# Nanobody mutations against a Psittacicella YcgL domain

A lone histidine sits in a helix near the C-terminus of the target, a YcgL domain-containing protein from Psittacicella. The binder is a 112-residue nanobody, numbered sequentially along its chain rather than by an antibody scheme. All structures and binding effects here are predicted from modelled interfaces, not measured.

Target sequence: MLVSVYVTKDSKFFLYVPFNPKFKNNLELYEDIPTEVKAKFKDGRFIKTINIKEKKLVQISNEEEFNQALANNGFYLFKIDESFVEKQIQQHLKTK

Starting nanobody: EVQLVESGGGLVQAGGSLRLSCVASGITISFNFMAWYRQPPGNERDWVATIFYSTTAYADSVKGRFTVSRDNAKNTLYLQMNSLEPEDTATYYCWDDFFDIWGQGTLVTVSS

The predicted pose of the binder on its target:
Amino acid sequence: MLVSVYVTKDSKFFLYVPFNPKFKNNLELYEDIPTEVKAKFKDGRFIKTINIKEKKLVQISNEEEFNQALANNGFYLFKIDESFVEKQIQQHLKTK
Amino acid sequence: EVQLVESGGGLVQAGGSLRLSCVASGITISFNFMAWYRQPPGNERDWVATIFYSTTAYADSVKGRFTVSRDNAKNTLYLQMNSLEPEDTATYYCWDDFFDIWGQGTLVTVSS
């Protein structure tokens, strides 16, 4: 499954959405995403499209939560915190 | 085009210091998960240091001597290398996990 990854300008929030090639990375074309969520990413940027089956999701530590959010809401919004940052660094150290 | 370009390598005497730069173009690297690696002549690439947001981690061999940092306004990652030893001689590469890209490398030679 392909997902597109967006980040806020201050890099405090990440947004994952199902990939849609017709949208050409334009988040505003996703009608199912609440306006308040899209507003957080107004001055943000598209990072990349990833295949969640093939690549570690550095910004995602709970695959079940991620899959449920995509299925139920059509997007996954994640706020970065210290615990997440530390977990990503520790995971990197195991596979460096 | 998207690229990382390292610079600041060169010849330095043991005990000296260098600051490496990794300038990103075509992407924004603010807060990205990034790392420095080095490849000694004739050896495999070794991890040196990692930064994600403001949190850093270092290989034991460089801890206390090297500092990774980032200037978001200049879209640049740095590696400050102090108390250099001949064993630090290597080509140094920066890497960005978000975009899965590497720089071309910059050679550091530490003479005894």
């Amino acid at each position: 499954m392909l997902v597109s990854v967006y980040v806020t300008k201050d890099s405090k929030f990440f947004l994952y959405v199902p990939f849609n090639p017709k949208f050409k990375n334009n988040l505003e074309l996703y009608e199912d995403i609440p306006t308040e969520v899209k507003a957080k990413f107004k001055d943000g940027r598209f990072i990349k499209t990833i295949n969640i089956k093939e690549k570690k999701l550095v910004q995602i530590s709970n695959e079940e939560e991620f899959n449920q959010a995509l299925a139920n809401n059509g997007f996954y919004l994640f706020k970065i915190d210290e615990s997440f940052v530390e977990k990503q660094i520790q995971q990197h150290l195991k596979t460096k | 085009e998207v690229q990382l370009v390292e610079s600041g390598g060169g010849l330095v005497q043991a005990g000296g210091s260098l600051r490496l730069s990794c300038v990103a173009s075509g992407i924004t690297i603010s807060f990205n998960f990034m790392a420095w690696y080095r490849q000694p002549p004739g050896n495999e690439r070794d991890w040196v240091a990692t930064i994600f947001y403001s949190t850093t981690a270092y290989a034991d061999s460089v801890k206390g001597r090297f500092t990774v940092s980032r200037d978001n306004a200049k879209n640049t990652l740095y590696l400050q290398m102090n108390s250099l030893e001949p064993e630090d001689t290597a080509t140094y590469y920066c890497w960005d996990d978000f975009f899965d890209i590497w720089g071309q490398g910059t050679l550091v030679t530490v003479s005894s």

Each trial mutates the best design so far, called the parent. The starting design has no reliably modelled binding pose.

## Trial 1: T to S at position 50

T to S at position 50, in CDR2, is likely a setback. Serine keeps the hydroxyl and drops a methyl group, but neither design docks convincingly, so contacts cannot explain the result. T50 stays.

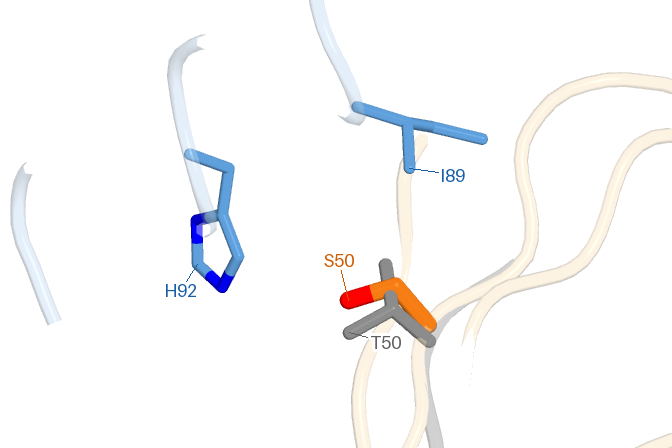
T to S at position 50 near target I89 and H92, with the old side chain gray, the new one orange and target residues blue. Each close-up shows one of several predicted models, with close polar atoms joined by dashes; the text follows the consensus of the predictions, so the two can differ.

## Trial 2: T to P at position 28, F to W at 98, F to E at 99

These three mutations increase predicted affinity and establish a credible pose. In CDR1, P28 rests against target R45. In CDR3, W98 lies on target I47, while E99 finds no consistent partner. The new nonpolar contacts may anchor the loops, although no mutation can be credited alone. The variant becomes the parent.

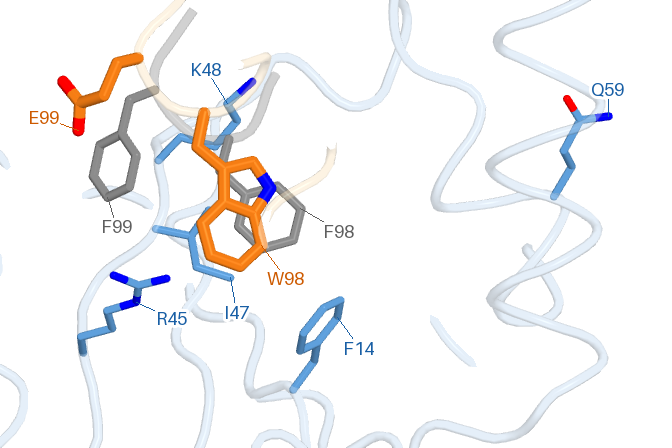
F to W at position 98 and F to E at 99, with target F14, R45, I47, K48 and Q59.

## Trial 3: F to L at position 31

Computationally, the binder carrying F to L at position 31 compares unfavorably with the parent. F31 in CDR1 lies against target S11, whereas leucine leaves the pose uncertain. Its shape may fit this surface poorly, and F31 is retained.

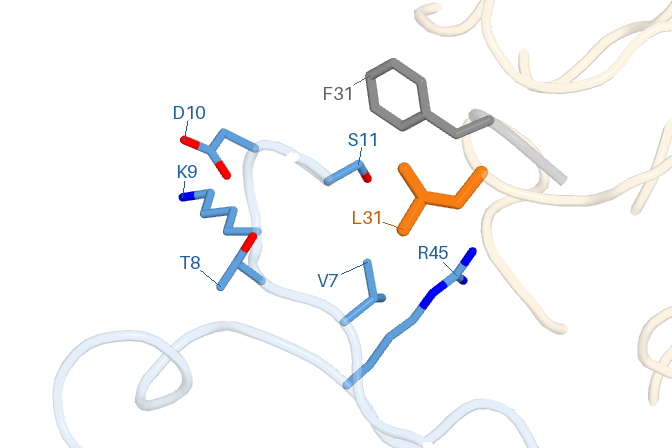
F to L at position 31, overlaid on the parent's pose near target K9, D10 and S11.

## Trial 4: Y to F at position 53

Y to F at position 53, in CDR2, is likely a wash. The hydrogen bond to the backbone of target S11 disappears, but the ring still meets target S11, I80 and V85, and binder W98 picks up target F14. The ring appears to matter more than its hydroxyl. The parent keeps Y53.

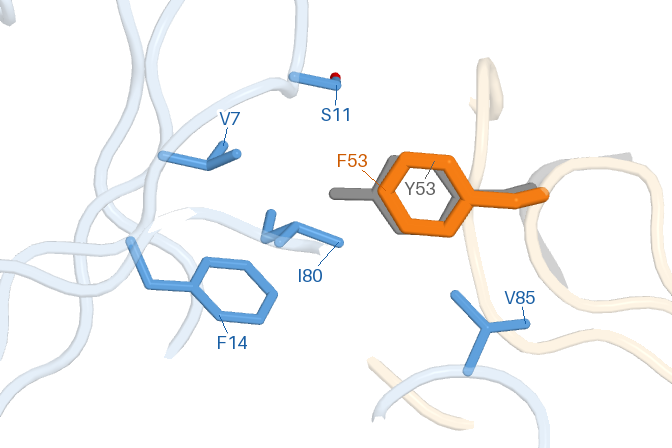
Y to F at position 53, with target S11, I80 and V85.

## Trial 5: T to R at position 55, A to V at 57

This CDR2 pair raises predicted affinity and is carried forward. T55 contacts target V85 and I89, while R55 keeps I89 and forms a salt bridge with target E86. A57 only grazes target I89 and L93, whereas the larger valine settles against both. Binder Y37 also gains a hydrogen bond to target K96, and W98 contacts target F14. Charge pairing and fuller hydrophobic contact plausibly both help.

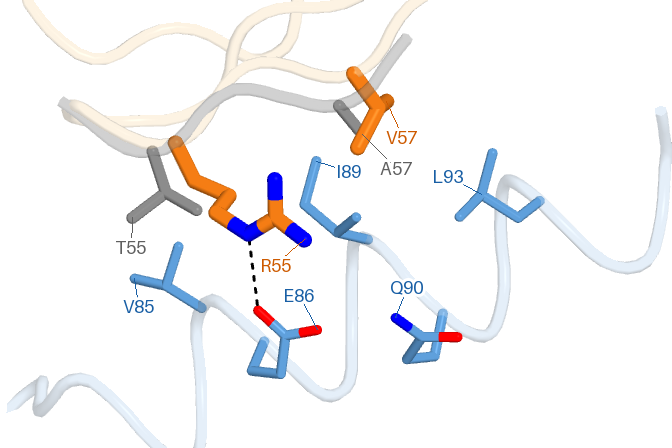
T to R at position 55 and A to V at 57, with target V85, E86, I89 and L93.

## Trial 6: S to L at position 30, F to Y at 31

In the model, this CDR1 double mutant binds less well than the parent. S30 has no consistent contact, and L30 merely brushes target K9, D10, S11 and R45. Y31 keeps the phenylalanine's contact with target S11 and adds D10. Leucine may suit these polar neighbors poorly, but the two effects cannot be separated. Neither mutation is kept.

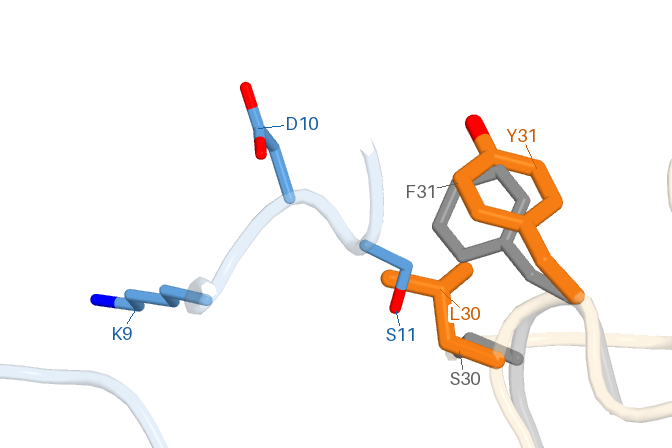
S to L at position 30 and F to Y at 31, with target K9, D10 and S11.

## Trial 7: F to A at position 33, Y to W at 53

This pair is likely a major setback. F33 in CDR1 covers target Q88, I89 and H92, and alanine gives up all three. W53 retains target I80 and V85 but trades S11, including the hydrogen bond, for K12. The pose shifts: binder F31 moves from target S11 to F14 and I47, and hydrogen bonds to target R45 and K96 give way to one with S11. A cavity at 33, extra bulk at 53, or both could be responsible. The parent stands.

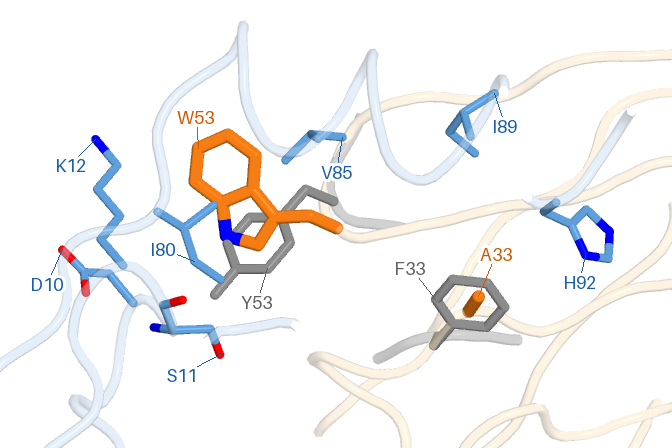
F to A at position 33 and Y to W at 53, with target S11, K12, V85, I89 and H92.

## Trial 8: V to K at position 57

V to K at position 57 sharply decreases predicted affinity. Lysine still reaches target I89 and L93, but it probably pays for bringing a charge to that hydrophobic patch. Binder F31 again moves to target F14 and I47, and the hydrogen bonds rearrange as in the previous trial. V57 stays.

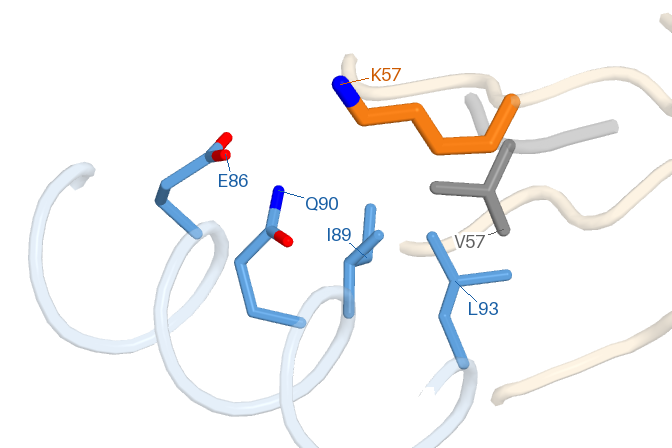
V to K at position 57, with target E86, I89, Q90 and L93.

## Trial 9: R to N at position 55

Computationally, the binder carrying R to N at position 55 binds far less favorably than the parent. Asparagine touches target V85 and I89 but cannot replace the salt bridge to E86. Hydrogen bonds from binder N32, Y37 and D97 to target R45, K96 and K48, respectively, also vanish. Arginine's charge and reach appear to steady the wider interface, and it is retained.

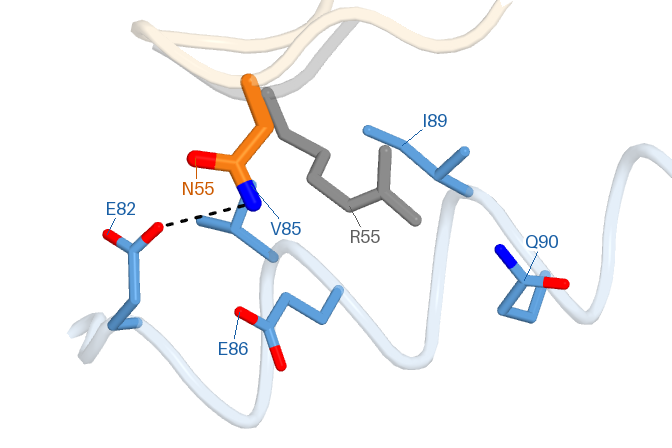
R to N at position 55, with target V85, E86 and I89.

## Trial 10: F to I at position 31, T to Y at 50

These two mutations are likely an improvement and enter the parent. I31 contacts hydrophobic target F14 and I47 instead of S11. T50 touches and hydrogen-bonds to target H92, while the longer Y50 bonds to that residue's backbone and spans H92, L93 and K96. Binder S30 replaces N32 as the hydrogen-bond partner of target R45, and W95 joins the contact with H92, although the Y37 bond is lost. Broader packing at either mutated position could explain the gain.

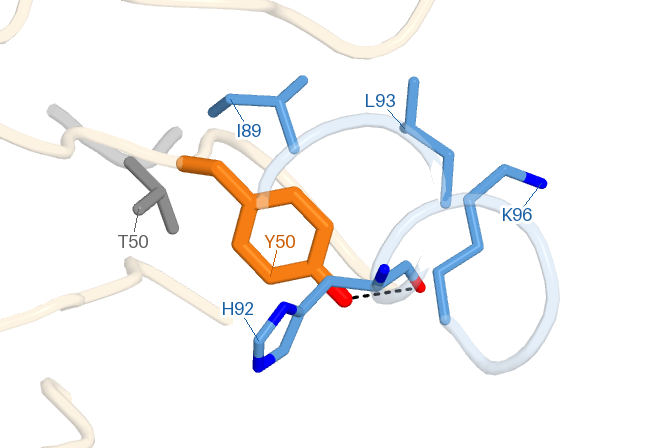
T to Y at position 50, with target I89, H92, L93 and K96.

## Trial 11: Y to F at position 50, E to L at 99

Together these mutations lower predicted affinity and are discarded. F50 preserves the ring contacts but loses the hydrogen bond to the backbone of target H92. In this parent, E99 forms salt bridges with target K48 and K55, whereas leucine only leans on K55. Either polar loss could account for the decline.

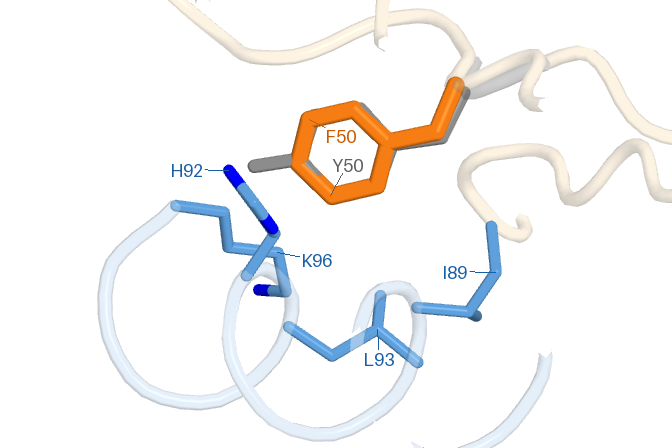
Y to F at position 50, with target I89, H92, L93 and K96.

## Trial 12: D to E at position 100

With D to E at position 100, modelled binding is comparable to the parent's. Neither acidic side chain at this CDR3 position engages the target consistently, which fits the neutral result, although binder W98 gains contact with target F14. D100 remains.

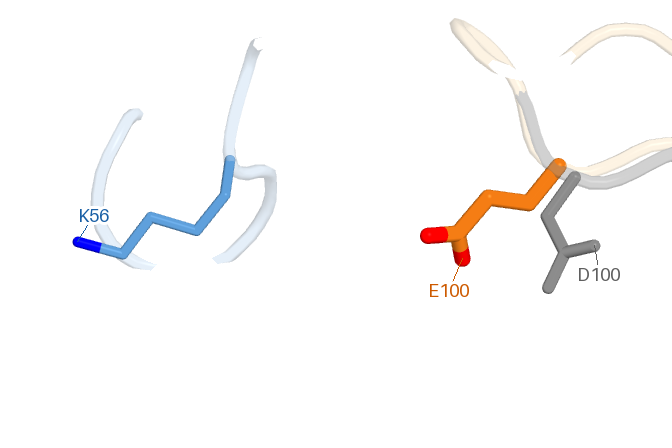
D to E at position 100, near target K56.

## Trial 13: S to T at position 30, Y to N at 50

This combination is likely a large setback. T30 loses the serine's hydrogen bond to target R45. N50 only skims target I89, H92 and L93, without the tyrosine's backbone bond. Binder I31 also leaves target I47, and E99 loses its salt bridge to target K55. Removing the ring is a plausible cause, but it is not isolated. The parent is unchanged.

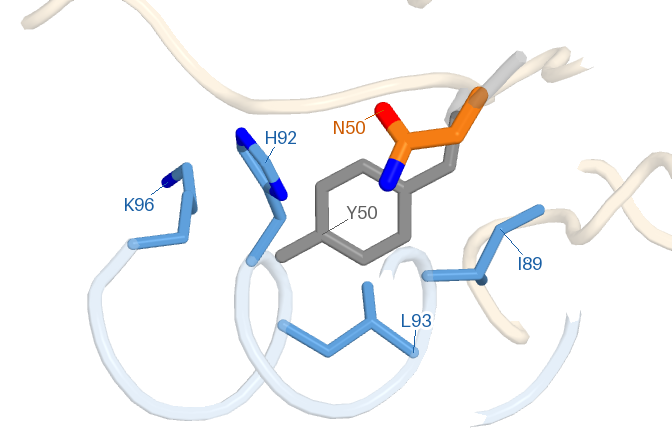
Y to N at position 50, with target I89, H92, L93 and K96.

## Trial 14: F to Q at position 52

F to Q at position 52 greatly reduces predicted affinity. F52 in CDR2 sits against target F84, V85 and Q88, and with glutamine no dependable pose remains. A flexible, polar amide seems a poor substitute for a ring on this largely nonpolar surface. F52 stays.

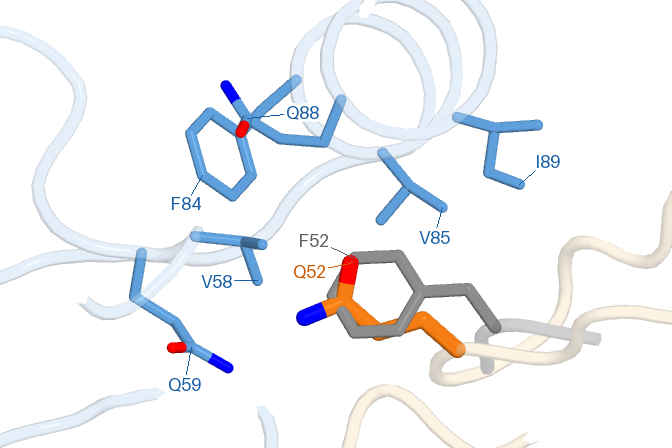
F to Q at position 52, with target F84, V85 and Q88.

## Trial 15: N to L at position 32

Computationally, the binder carrying N to L at position 32 compares favorably with the parent and replaces it. Neither residue makes lasting contact with the target here, so the effect may be indirect, perhaps through the shape of CDR1. Binder I27 gains target I47, W98 gains target F14, and S30 switches its hydrogen bond from target R45 to S11.

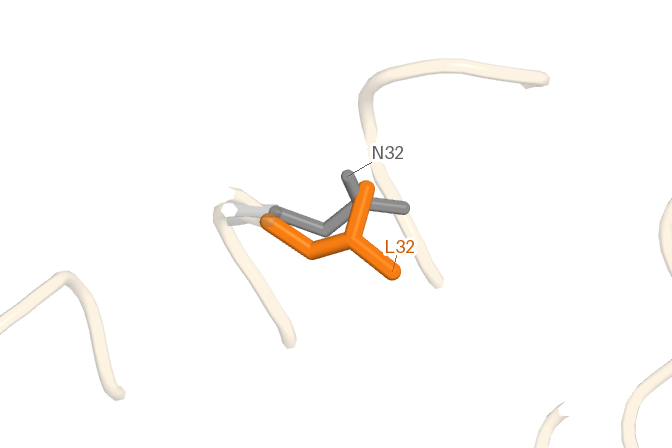
N to L at position 32, with no target residue close enough to draw.

## Trial 16: F to K at position 33, W to F at 98

This pair is likely a setback and is not kept. K33 exchanges ring contacts with target Q88, I89 and H92 for a hydrogen bond to Q88. W98 lies against target F14, I47, K55 and L57, with a backbone hydrogen bond to K55, whereas F98 touches only Q59. Binder Y50 loses its bond to target H92 and slides toward I89, while framework W47 takes up H92. Lost packing at either mutated position could be the cause.

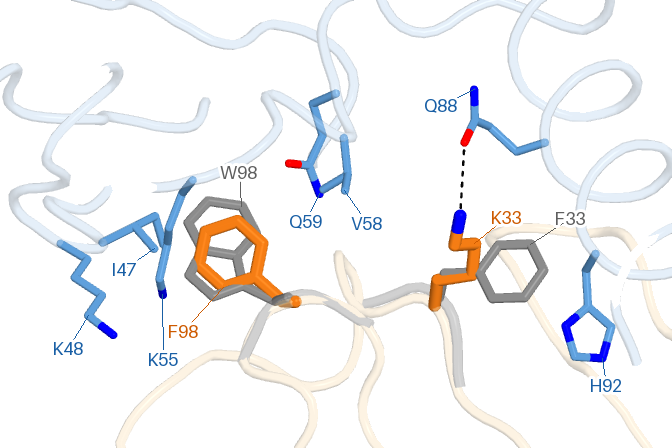
F to K at position 33 and W to F at 98, with target I47, K55, Q59, Q88 and H92.

## The final design

The best design comes from trial 15 and carries P28, I31, L32, Y50, R55, V57, W98 and E99. It is predicted to bind far better than the start, through a confidently modelled interface.

Final nanobody: EVQLVESGGGLVQAGGSLRLSCVASGIPISILFMAWYRQPPGNERDWVAYIFYSRTVYADSVKGRFTVSRDNAKNTLYLQMNSLEPEDTATYYCWDDWEDIWGQGTLVTVSS

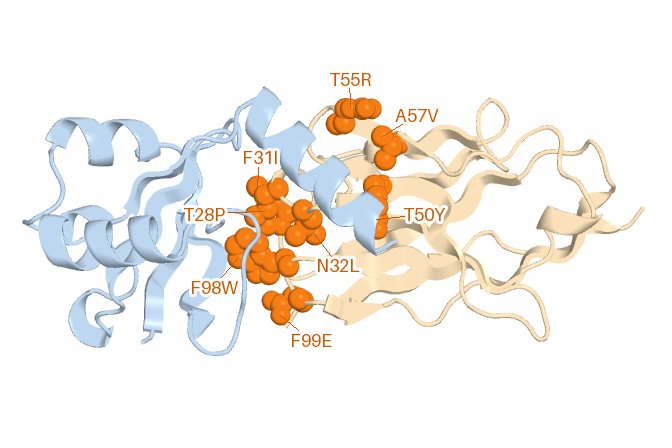
The final complex, with the target pale blue, the binder pale orange and side chains that differ from the start as orange spheres.

## What the target wants

The predictions favor aromatic coverage of the target helix from F84 to L93. Binder F52 covers its beginning, F33 its middle and Y50 its end, where the tyrosine also bonds to the H92 backbone, with W47 and W95 alongside. Position 53 accepts tyrosine or phenylalanine. Position 55 favors arginine opposite target E86, and position 57 a compact hydrophobic residue against target I89.

On the neighboring strands, target F14 and I47 are met by nonpolar binder I31 and W98, with I27 and P28 also on I47. Acidic E99 complements target K48 and K55, and leucine is favored over asparagine at binder position 32 despite making no steady contact.

The predictions argue against glutamine at 52, asparagine at 55, lysine at 57 and, in the early designs, leucine at 31 and serine at 50. Removing the rings at 33 or 50, shrinking W98 or neutralizing E99 also looks risky, although those mutations are tested only in pairs.